# Varying a minibinder against a peptidoglycan deacetylase

The target is a peptidoglycan/xylan/chitin deacetylase (PgdA/CDA1 family) from Prolixibacteraceae.

Target sequence: MHLVHPRIRLPWLLTRLFPGAVFRVKTSQKEVFLTFDDGPVPEVTPWVLELLKREKLKACFFCVGENVQRNPELFQRVQDEGHLVGNHTFNHMQGLKNDDPVYYANVEKAAGYIPGKLFRPPHGLLRIRQFNKLKADYRFIMWDIISCDFDKRLSPQQVGKNVLRNARPGSVIIFHDSIKAEKNMKQALPLVIKGLQEKGFKFGDPHALLGITKA

Starting binder, 68 residues: DEDDDNKDPKDLDLDLDDPDDQQRVARTTLRRAARLIRSGAGESDFGDLAVIPINSPAFQAALAELQR

Structure prediction before any mutation:
Amino acid sequence: MHLVHPRIRLPWLLTRLFPGAVFRVKTSQKEVFLTFDDGPVPEVTPWVLELLKREKLKACFFCVGENVQRNPELFQRVQDEGHLVGNHTFNHMQGLKNDDPVYYANVEKAAGYIPGKLFRPPHGLLRIRQFNKLKADYRFIMWDIISCDFDKRLSPQQVGKNVLRNARPGSVIIFHDSIKAEKNMKQALPLVIKGLQEKGFKFGDPHALLGITKA
Amino acid sequence: DEDDDNKDPKDLDLDLDDPDDQQRVARTTLRRAARLIRSGAGESDFGDLAVIPINSPAFQAALAELQR
């Protein structure tokens, strides 16, 4: 019997770079999932909440612990209005730029302010060993589409096209409720919501990100 | 280039808010992974590599560059 397994190939390695992380929600419905990173901030987050309320939509907010610490009432409002929250480190720490114990302590500090197990690393970047360590306690929510609303080189129309052109059933979509993204996000997001609805998409219940499907 | 491939991202002067620097991380990670595969490295040897979002512009640009 010949037991020659292919040595590690690049495609095999690619599947190992993203084990168990959520990039899309499994769904048979034509639905997408809005998520927001970097809030809560009083200059921007309330506007997002008012838009979502008007449109009767729910989302998941991956919050920076420092912002929660500074804006506890706004953070409570996010939850009171029926949105999910997730951990985005305490101070937007980047795992690649920091030693593992420092990074883990930063994530845990944020968990003192942000309940639940949903986590998104800043920039989506960290080391494989950091991912393997943290996935024991956290559910990693990555994305299918990043709007790039923070990129001041893009127009709001280009930000909108990033989403509208690429949306598909189960897409997890990132916008930012941050000062950096405010101008582009505020102009693009309403057009994206309308444009996706015109394409026949609905906005799914963010509880699907938890991996619990109700029958 | 290859010098960047041998350095820990922690020791590089990177701005990870900069899309060009994210692409550098993606490119070096893919090259380092390929070298580990060719050398017969075990799974534990990959722990230092970055997890890179597959649908990020930086990853897609780096992948396209390496497939040329």
């Amino acid at each position: 019997m010949h037991l020659v397994h292919p040595r590690i190939r690049l495609p095999w390695l690619l599947t190992r770079l993203f084990p168990g992380a959520v990039f899309r929600v499994k769904t048979s419905q034509k639905e997408v999932f809005l998520t927001f990173d970097d809030g809560p901030v009083p200059e921007v987050t309330p506007w997002v909440l008012e838009l979502l309320k008007r449109e009767k939509l729910k989302a998941c907010f991956f919050c920076v612990g420092e912002n929660v610490q500074r804006n506890p009432e706004l953070f409570q409002r996010v939850q009171d209005e029926g949105h999910l929250v997730g951990n985005h480190t305490f101070n937007h720490m980047q795992g690649l730029k920091n030693d593992d114990p420092v990074y883990y302590a930063n994530v845990e500090k944020a968990a003192g302010y942000i309940p639940g197990k949903l986590f998104r690393p800043p920039h989506g970047l960290l080391r494989i060993r950091q991912f393997n360590k943290l996935k024991a306690d956290y559910r990693f929510i990555m994305w299918d589409i990043i709007s790039c609303d923070f990129d001041k080189r893009l127009s709001p129309q280009q930000v909108g096209k990033n989403v509208l052109r690429n949306a598909r059933p189960g897409s997890v979509i990132i916008f930012h409720d941050s000062i950096k993204a405010e101008k582009n996000m505020k102009q693009a997001l309403p057009l994206v919501i309308k444009g996706l609805q015109e394409k026949g998409f609905k906005f799914g219940d963010p509880h699907a990100l938890l991996g619990i499907t109700k029958a | 280039d290859e010098d960047d491939d041998n350095k820990d991202p922690k020791d590089l002067d990177l701005d990870l808010d900069d899309p060009d620097d994210q692409q550098r991380v993606a490119r070096t990670t893919l090259r380092r992974a390929a070298r580990l595969i060719r050398s017969g490295a075990g799974e534990s040897d990959f722990g230092d590599l970055a997890v890179i979002p597959i649908n990020s512009p930086a990853f897609q640009a780096a992948l396209a560059e390496l497939q040329r």

All structures and outcomes here were computed rather than measured, and real binding may differ.

1. The first mutant was K10Y+S39T+V51K. In the binder, loop residue K10 formed a salt bridge with the target's D99, lay against K97 and N98, and shared a backbone hydrogen bond with L96. The binder's S39 had no lasting contact, while its V51 nestled among the target's F18, L126, I128 and F131. The mutant was predicted to fall far short of the incumbent, the best design so far, which was still the starting binder. No reliable binding arrangement emerged. Putting a charge into V51's greasy pocket probably hurt, though the salt bridge was removed too.

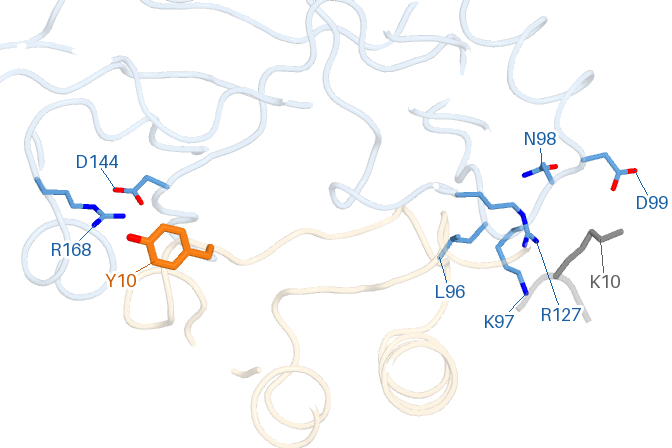
K10Y, laid onto the earlier design's pose near the target's L96 to D99 and R127, with the old side chain gray, the new one orange and target residues blue. The close-ups each come from a single predicted structure, whose polar contacts are dashed; the text counts only contacts that most of the models share.

2. E43D+I54V shortened two binder side chains. Helical E43 had a salt bridge to the target's R16, and loop residue I54 touched its F18. Against the target, this mutant performed on par with the incumbent in the prediction, and it was not kept. D43 preserved the salt bridge, and V54 shifted to the target's L14. Keeping one position acidic and the other hydrophobic seems to have been enough.

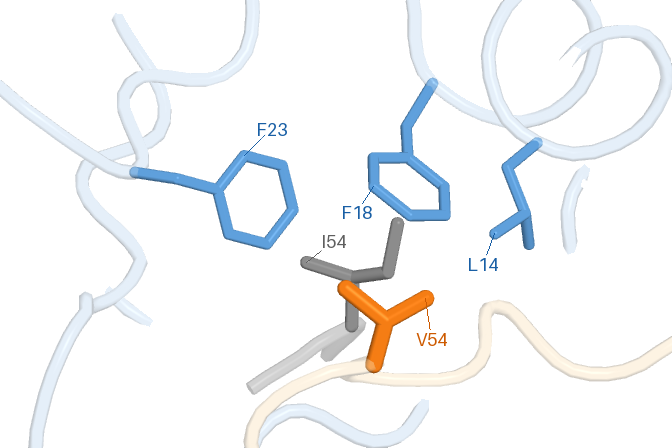
I54V beside the target's L14, F18 and F23.

3. In A41E+G47A, the binder's A41 had no regular partner, but G47, at the end of the third helix, hydrogen-bonded backbone to backbone with the target's I128 and R129. Applied to the incumbent, the swaps were predicted to disfavor binding. The model could not place the binder confidently. Glycine allows tight approaches and unusual backbone angles, so even a methyl group may have interfered, although A41E could have contributed.

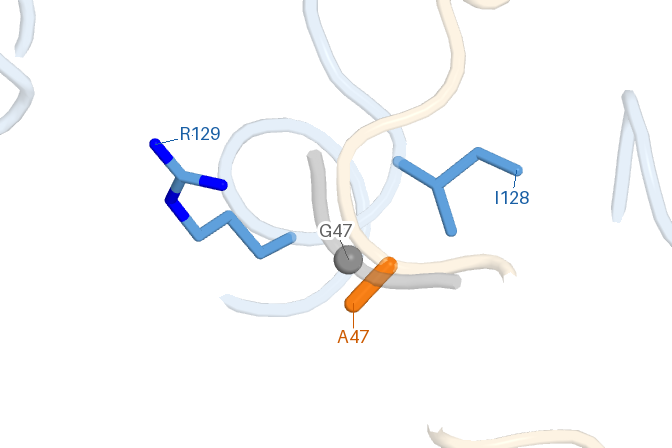
G47A next to the target's I128 and R129.

4. K10R+E43F+L49V changed the binder residues that formed salt bridges to the target's D99 and R16, along with L49, whose backbone bonded to the target's I128. This set was computed to underperform the incumbent. Its position on the target was uncertain, leaving no new contacts to read. Arginine kept the charge at position 10, but phenylalanine could not pair with R16, and branched valine may have altered the loop's shape.

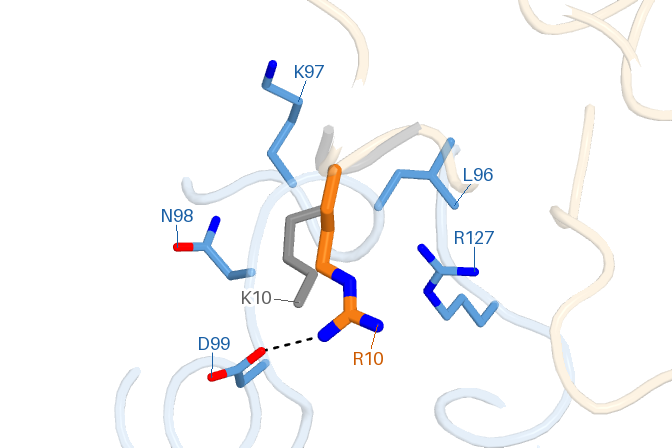
K10R near the target's L96 to D99 and R127.

5. L14A+A41Q involved the binder's L14, a loop residue that only grazed the target's K97, and A41, which had no stable contact. The mutant's predicted performance was worse than the incumbent's. Again there was no dependable pose. Such sparse contacts do not explain the loss, though either residue might help shape the binder itself.

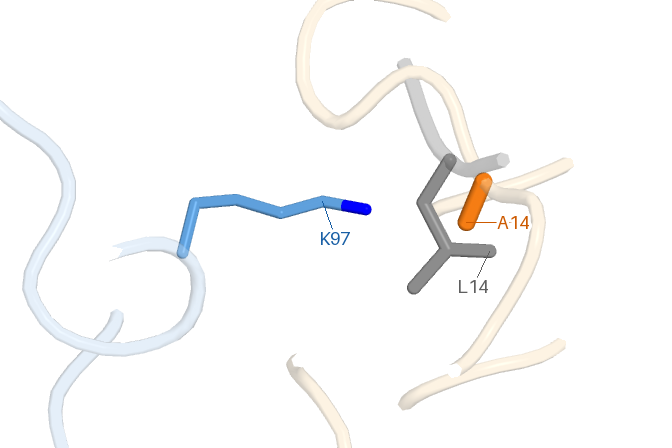
L14A beside the target's K97.

6. Next came P9W+L66H. The binder's P9 sat in a loop and merely brushed the target's L96, K97 and R127, while L66, in the last helix, had no consistent contact. The swaps were predicted to favor binding by a large margin, and this mutant became the incumbent. W9 lay against the target's L96 and R127, and H66 still had no partner. Elsewhere, the binder's D48 gained a salt bridge to R127, its I37 and F46 reached the target's W12, and its K10 lost the backbone bond to L96. A broad indole ring suits both a leucine and the flat face of an arginine, making W9 the likelier cause, but it was never tested alone.

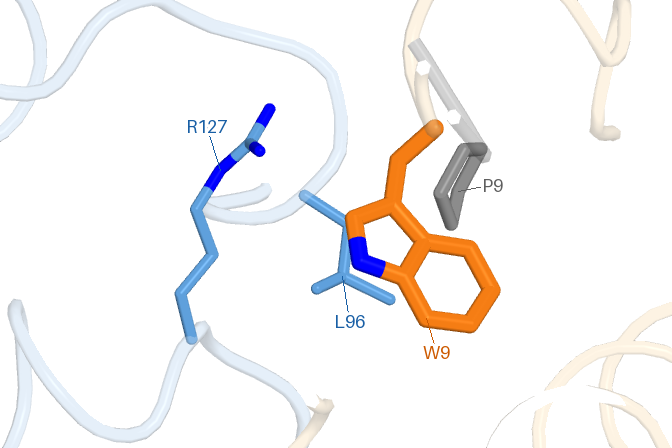
P9W with the target's L96 and R127.

7. L14E+V25S+I52V was built on that design. There the binder's L14 hydrogen-bonded through its backbone to the target's K97, helical V25 touched the target's L96, and loop residue I52 touched its F18. The mutant was predicted to trail the incumbent badly. No convincing complex formed in the model. Each swap took away hydrophobic bulk, which may have loosened both the binder's fold and its fit around L96.

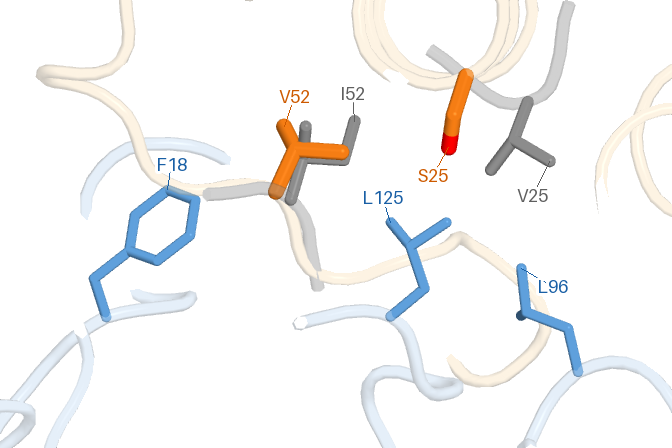
I52V and V25S near the target's F18, L96 and L125.

8. K10N+L16S+E43Q put neutral polar residues at three binder positions. K10 and E43 had their salt bridges to the target's D99 and R16, and loop residue L16 lay across the target's Q94, H123 and L125. Against the target, this mutant did far worse than the incumbent in the prediction. Both bridges vanished, and S16 hydrogen-bonded to Q94 but no longer covered L125. That bond, and a new bridge from the binder's D17 to the target's K180, apparently could not make up for the losses.

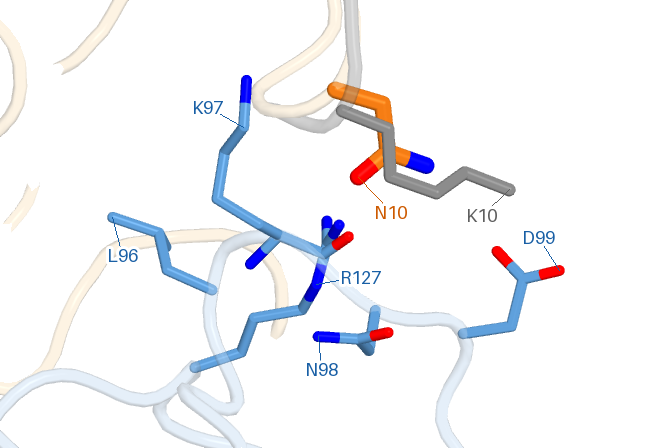
K10N near the target's L96 to D99 and R127.

9. Q22F+V51I enlarged the binder's Q22, a helical residue that skimmed the target's H123 and L125, and V51, in the pocket lined by the target's F18, L126, I128 and F131. Together the swaps were expected to weaken binding. F22 reached L125 and I51 added R127 to its neighbors, but the binder's K10, I37 and E43 each lost packing. The pocket may be sized for valine, with extra bulk nudging the rest of the binder aside.

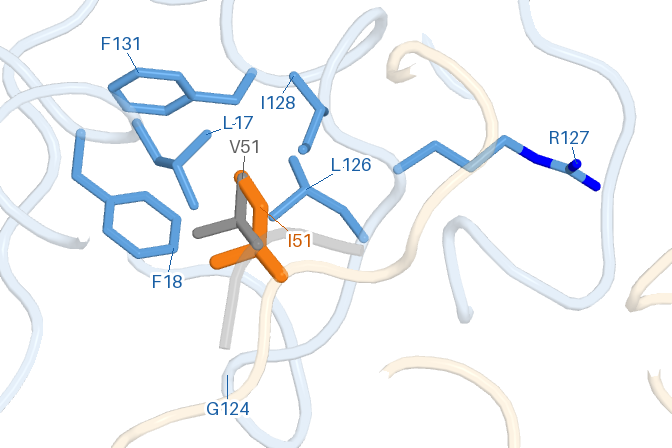
V51I among the target's F18, L126, R127, I128 and F131.

10. In L16F+I37L+Q67R, the binder's L16 rested on the target's Q94, H123 and L125, with a backbone hydrogen bond to H123. Helical I37 touched the target's W12, and Q67, near the binder's end, had no steady partner. The set ranked below the incumbent for predicted binding. F16 spread onto the target's L96 and K97 but lost the hydrogen bond, L37 moved to the target's L10, and R67 hardly reached its R7. The bridge to the target's R16 also broke, suggesting that the wider coverage came with a poorer overall fit.

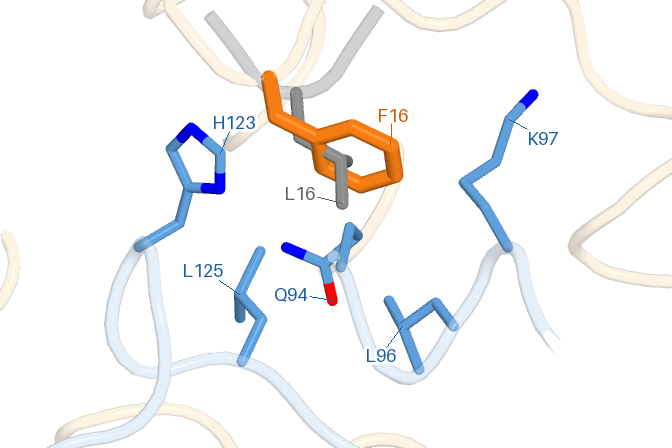
L16F among the target's Q94, L96, K97, H123 and L125.

11. A33I+Q60N altered two of the binder's helices. A33 had started out against the target's L13, whereas Q60 made no lasting contact. The mutant's computed performance was worse than the incumbent's. I33 met the target's L10 instead, N60 stayed unengaged, and packing on the target's W12 and R16 was lost. A bulky branched residue may have shifted how the binder sat against this target helix.

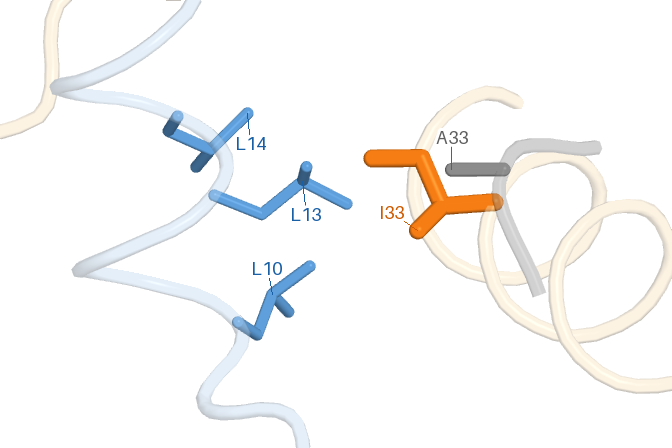
A33I facing the target's L10, L13 and L14.

12. L16I+L49M+I54P changed three binder loop residues: L16 on the target's Q94, H123 and L125, L49 on its I128, and I54 on its L14 and F18. Applied to the incumbent, these swaps were predicted to disfavor binding strongly. I16 lost L125 and the bond to H123, M49 kept its backbone bond but no longer packed against I128, and P54 moved to the target's F23. The bridge to the target's R16 went as well. Side-chain shape evidently mattered here, since all three replacements were still nonpolar.

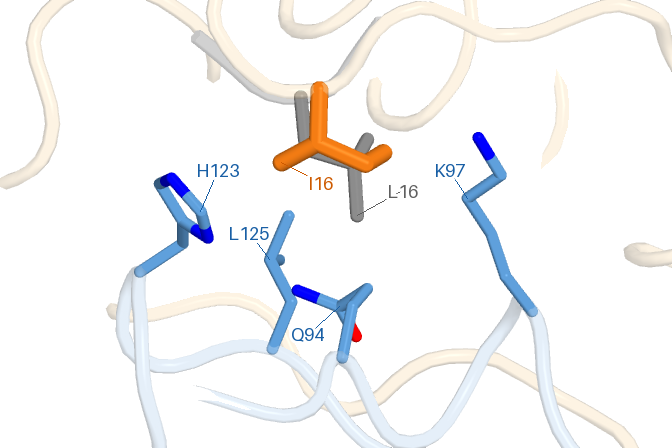
L16I near the target's Q94, K97, H123 and L125.

13. I54V+Q60Y+H66W trimmed the binder's I54, which touched the target's L14 and F18, and put aromatics in place of Q60 and H66, neither of which had a stable contact. The mutant was predicted to roughly match the incumbent, which stayed in place. V54 met the target's T15 and F23, and Y60 found no partner. W66 hydrogen-bonded to the target's R7 and lay against R7, L10 and P11. Lost contacts with the target's W12 and R16 may have offset those additions.

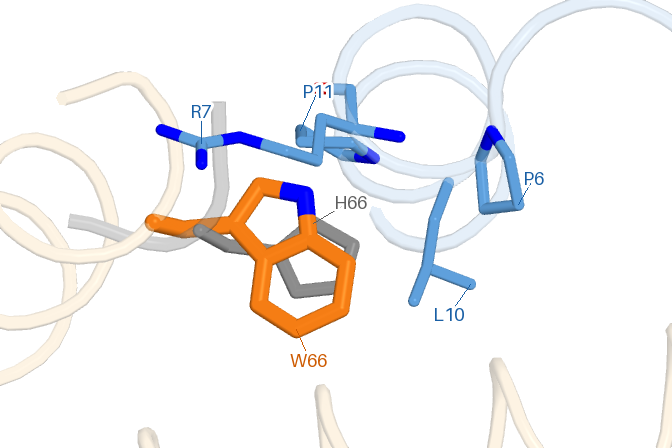
H66W beside the target's P6, R7, L10 and P11.

14. T28V+I37R+I52Q changed the binder's T28, a helical residue without a regular partner, I37, which touched the target's W12, and I52, which touched its F18. Against the target, the mutant was predicted to perform better, and it became the incumbent. V28 remained out of contact, R37 lay against the target's L13, and Q52 only skirted F18 and its surroundings. The binder's F46, P53 and L63 picked up the target's L17, L125 and P11, respectively, while packing on W12 and R16 faded. The gain may reflect a resettled interface, and no single swap can take the credit.

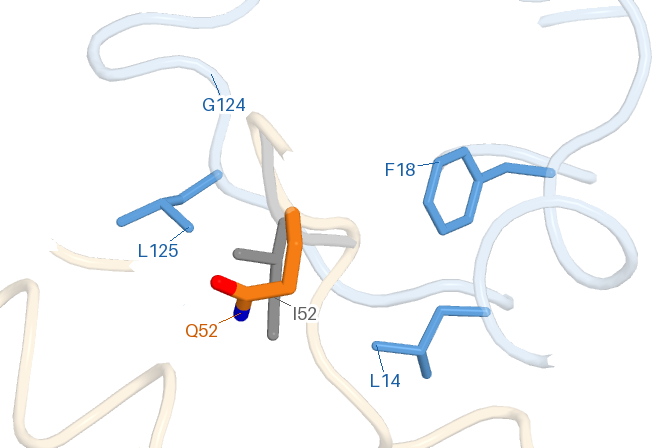
I52Q near the target's L14, F18, G124 and L125.

15. K10L+L16M+Q22S was applied to the new incumbent. The binder's K10 still paired with the target's D99, L16 still covered its Q94, H123 and L125, and Q22 just reached H123. The swaps were predicted to disfavor binding heavily. L10 kept the packing on the target's K97 and N98 but could not form a salt bridge, M16 kept its packing but lost the backbone bond to H123, and S22 fell out of contact. Packing alone was apparently no substitute for those polar links.

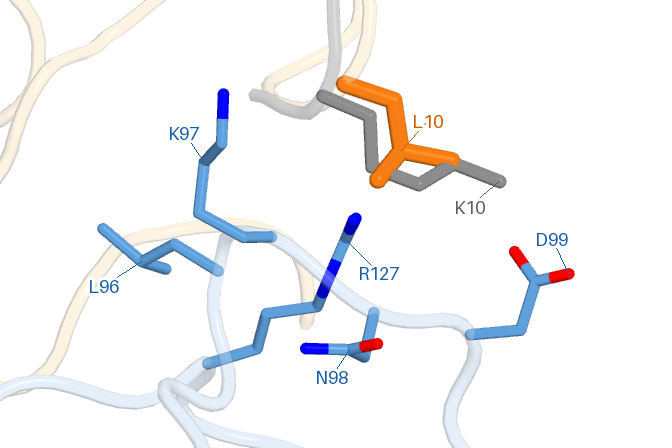
K10L near the target's L96 to D99 and R127.

16. In F46Y+I54Q+Q67R, the binder's helical F46 touched the target's L17, and I54 touched its T15, F18 and F23. Q67 by now lay against the target's R7 and hydrogen-bonded to its backbone. This set was computed to underperform the incumbent. Y46 left L17, Q54 lost F18, and R67 had no steady contact. Added polarity probably suited these hydrophobic surfaces poorly, and arginine may have been repelled by R7.

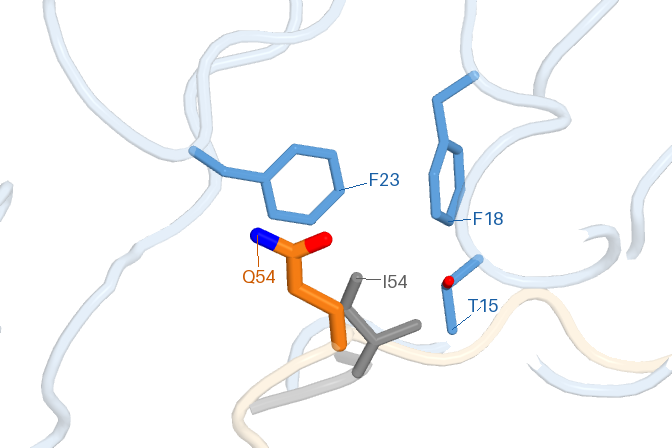
I54Q beside the target's T15, F18 and F23.

17. V51L+N55G+Q67R changed the binder's pocket residue V51, its loop residue N55, which hydrogen-bonded to the target's D144, and Q67, the partner of the target's R7. Predicted performance against the target was worse than the incumbent's. L51 kept valine's neighbors and its backbone bond to the target's L126, but G55 and R67 lost their contacts. The missing hydrogen bonds are a plausible cause, so the result says little about leucine by itself.

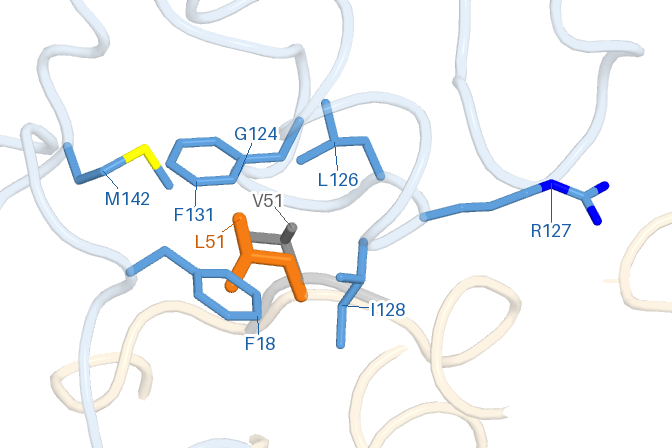
V51L among the target's F18, L126, I128, F131 and M142.

18. K10I+L16M+P19D replaced the binder's K10, paired with the target's D99, its L16, on the target's Q94, H123 and L125, and its helical P19, which grazed the target's R153. The swaps were predicted to disfavor binding greatly. The model found no trustworthy pose, so any pairing of D19 with R153 could not be judged. As in mutants 8 and 15, changing K10 and L16 together went with a large loss, suggesting that this loop helps anchor the binder.

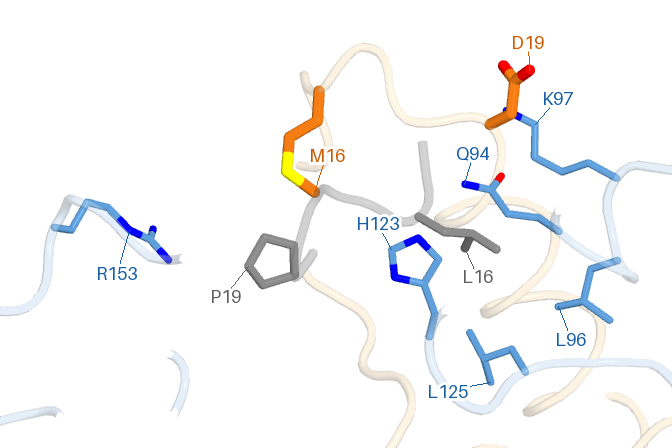
L16M and P19D, laid onto the earlier design's pose near the target's Q94, H123, L125 and R153.

The best design overall was mutant 14, which carried P9W+L66H and T28V+I37R+I52Q. It was predicted to bind far better than the starting design, with a confidently modelled interface.

Final sequence: DEDDDNKDWKDLDLDLDDPDDQQRVARVTLRRAARLRRSGAGESDFGDLAVQPINSPAFQAALAEHQR

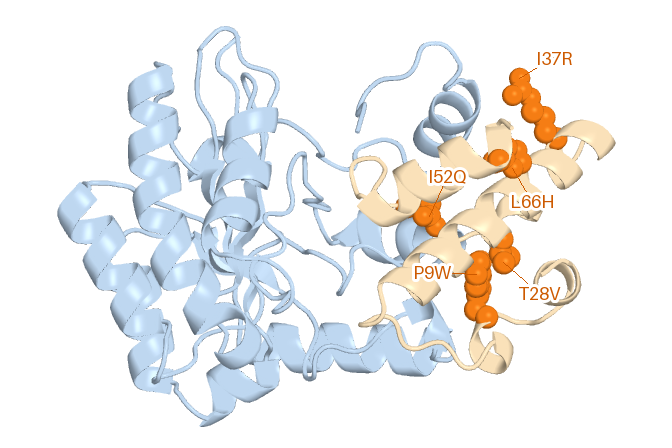
The final complex, with the target pale blue, the binder pale orange and the side chains that differ from the start as orange spheres.

Because the swaps always came in groups, the lessons for single positions are inferences. In the binder's early loop, the predictions favored a large aromatic at position 9, against the target's L96 and R127, and lysine at 10, paired with the target's D99. They also favored leucines at 14 and 16, the latter covering the target's Q94, H123 and L125. Every mutant that replaced K10, L14 or L16 did worse, even when the replacement was chemically similar.

Along the target's L126 to R129, the predictions favored keeping the backbone hydrogen bonds from the binder's G47, L49 and V51, with acidic D48 facing the target's R127 and R129. Valine was the best-supported choice for the pocket beside the target's F18 and F131. Position 54 appeared to accept isoleucine or valine, and N55 supplied a hydrogen bond to the target's D144. Near the target's first helix, the favored design placed the binder's R37 on L13, F46 on L17, F59 on L14 and Q67 on R7.

The predictions argued against charge or extra bulk at binder position 51, a larger residue at 33 or 47, proline or glutamine at 54, and arginine at 67. New contacts alone were a poor guide, as several mutants gained some, lost others and were predicted to bind no better.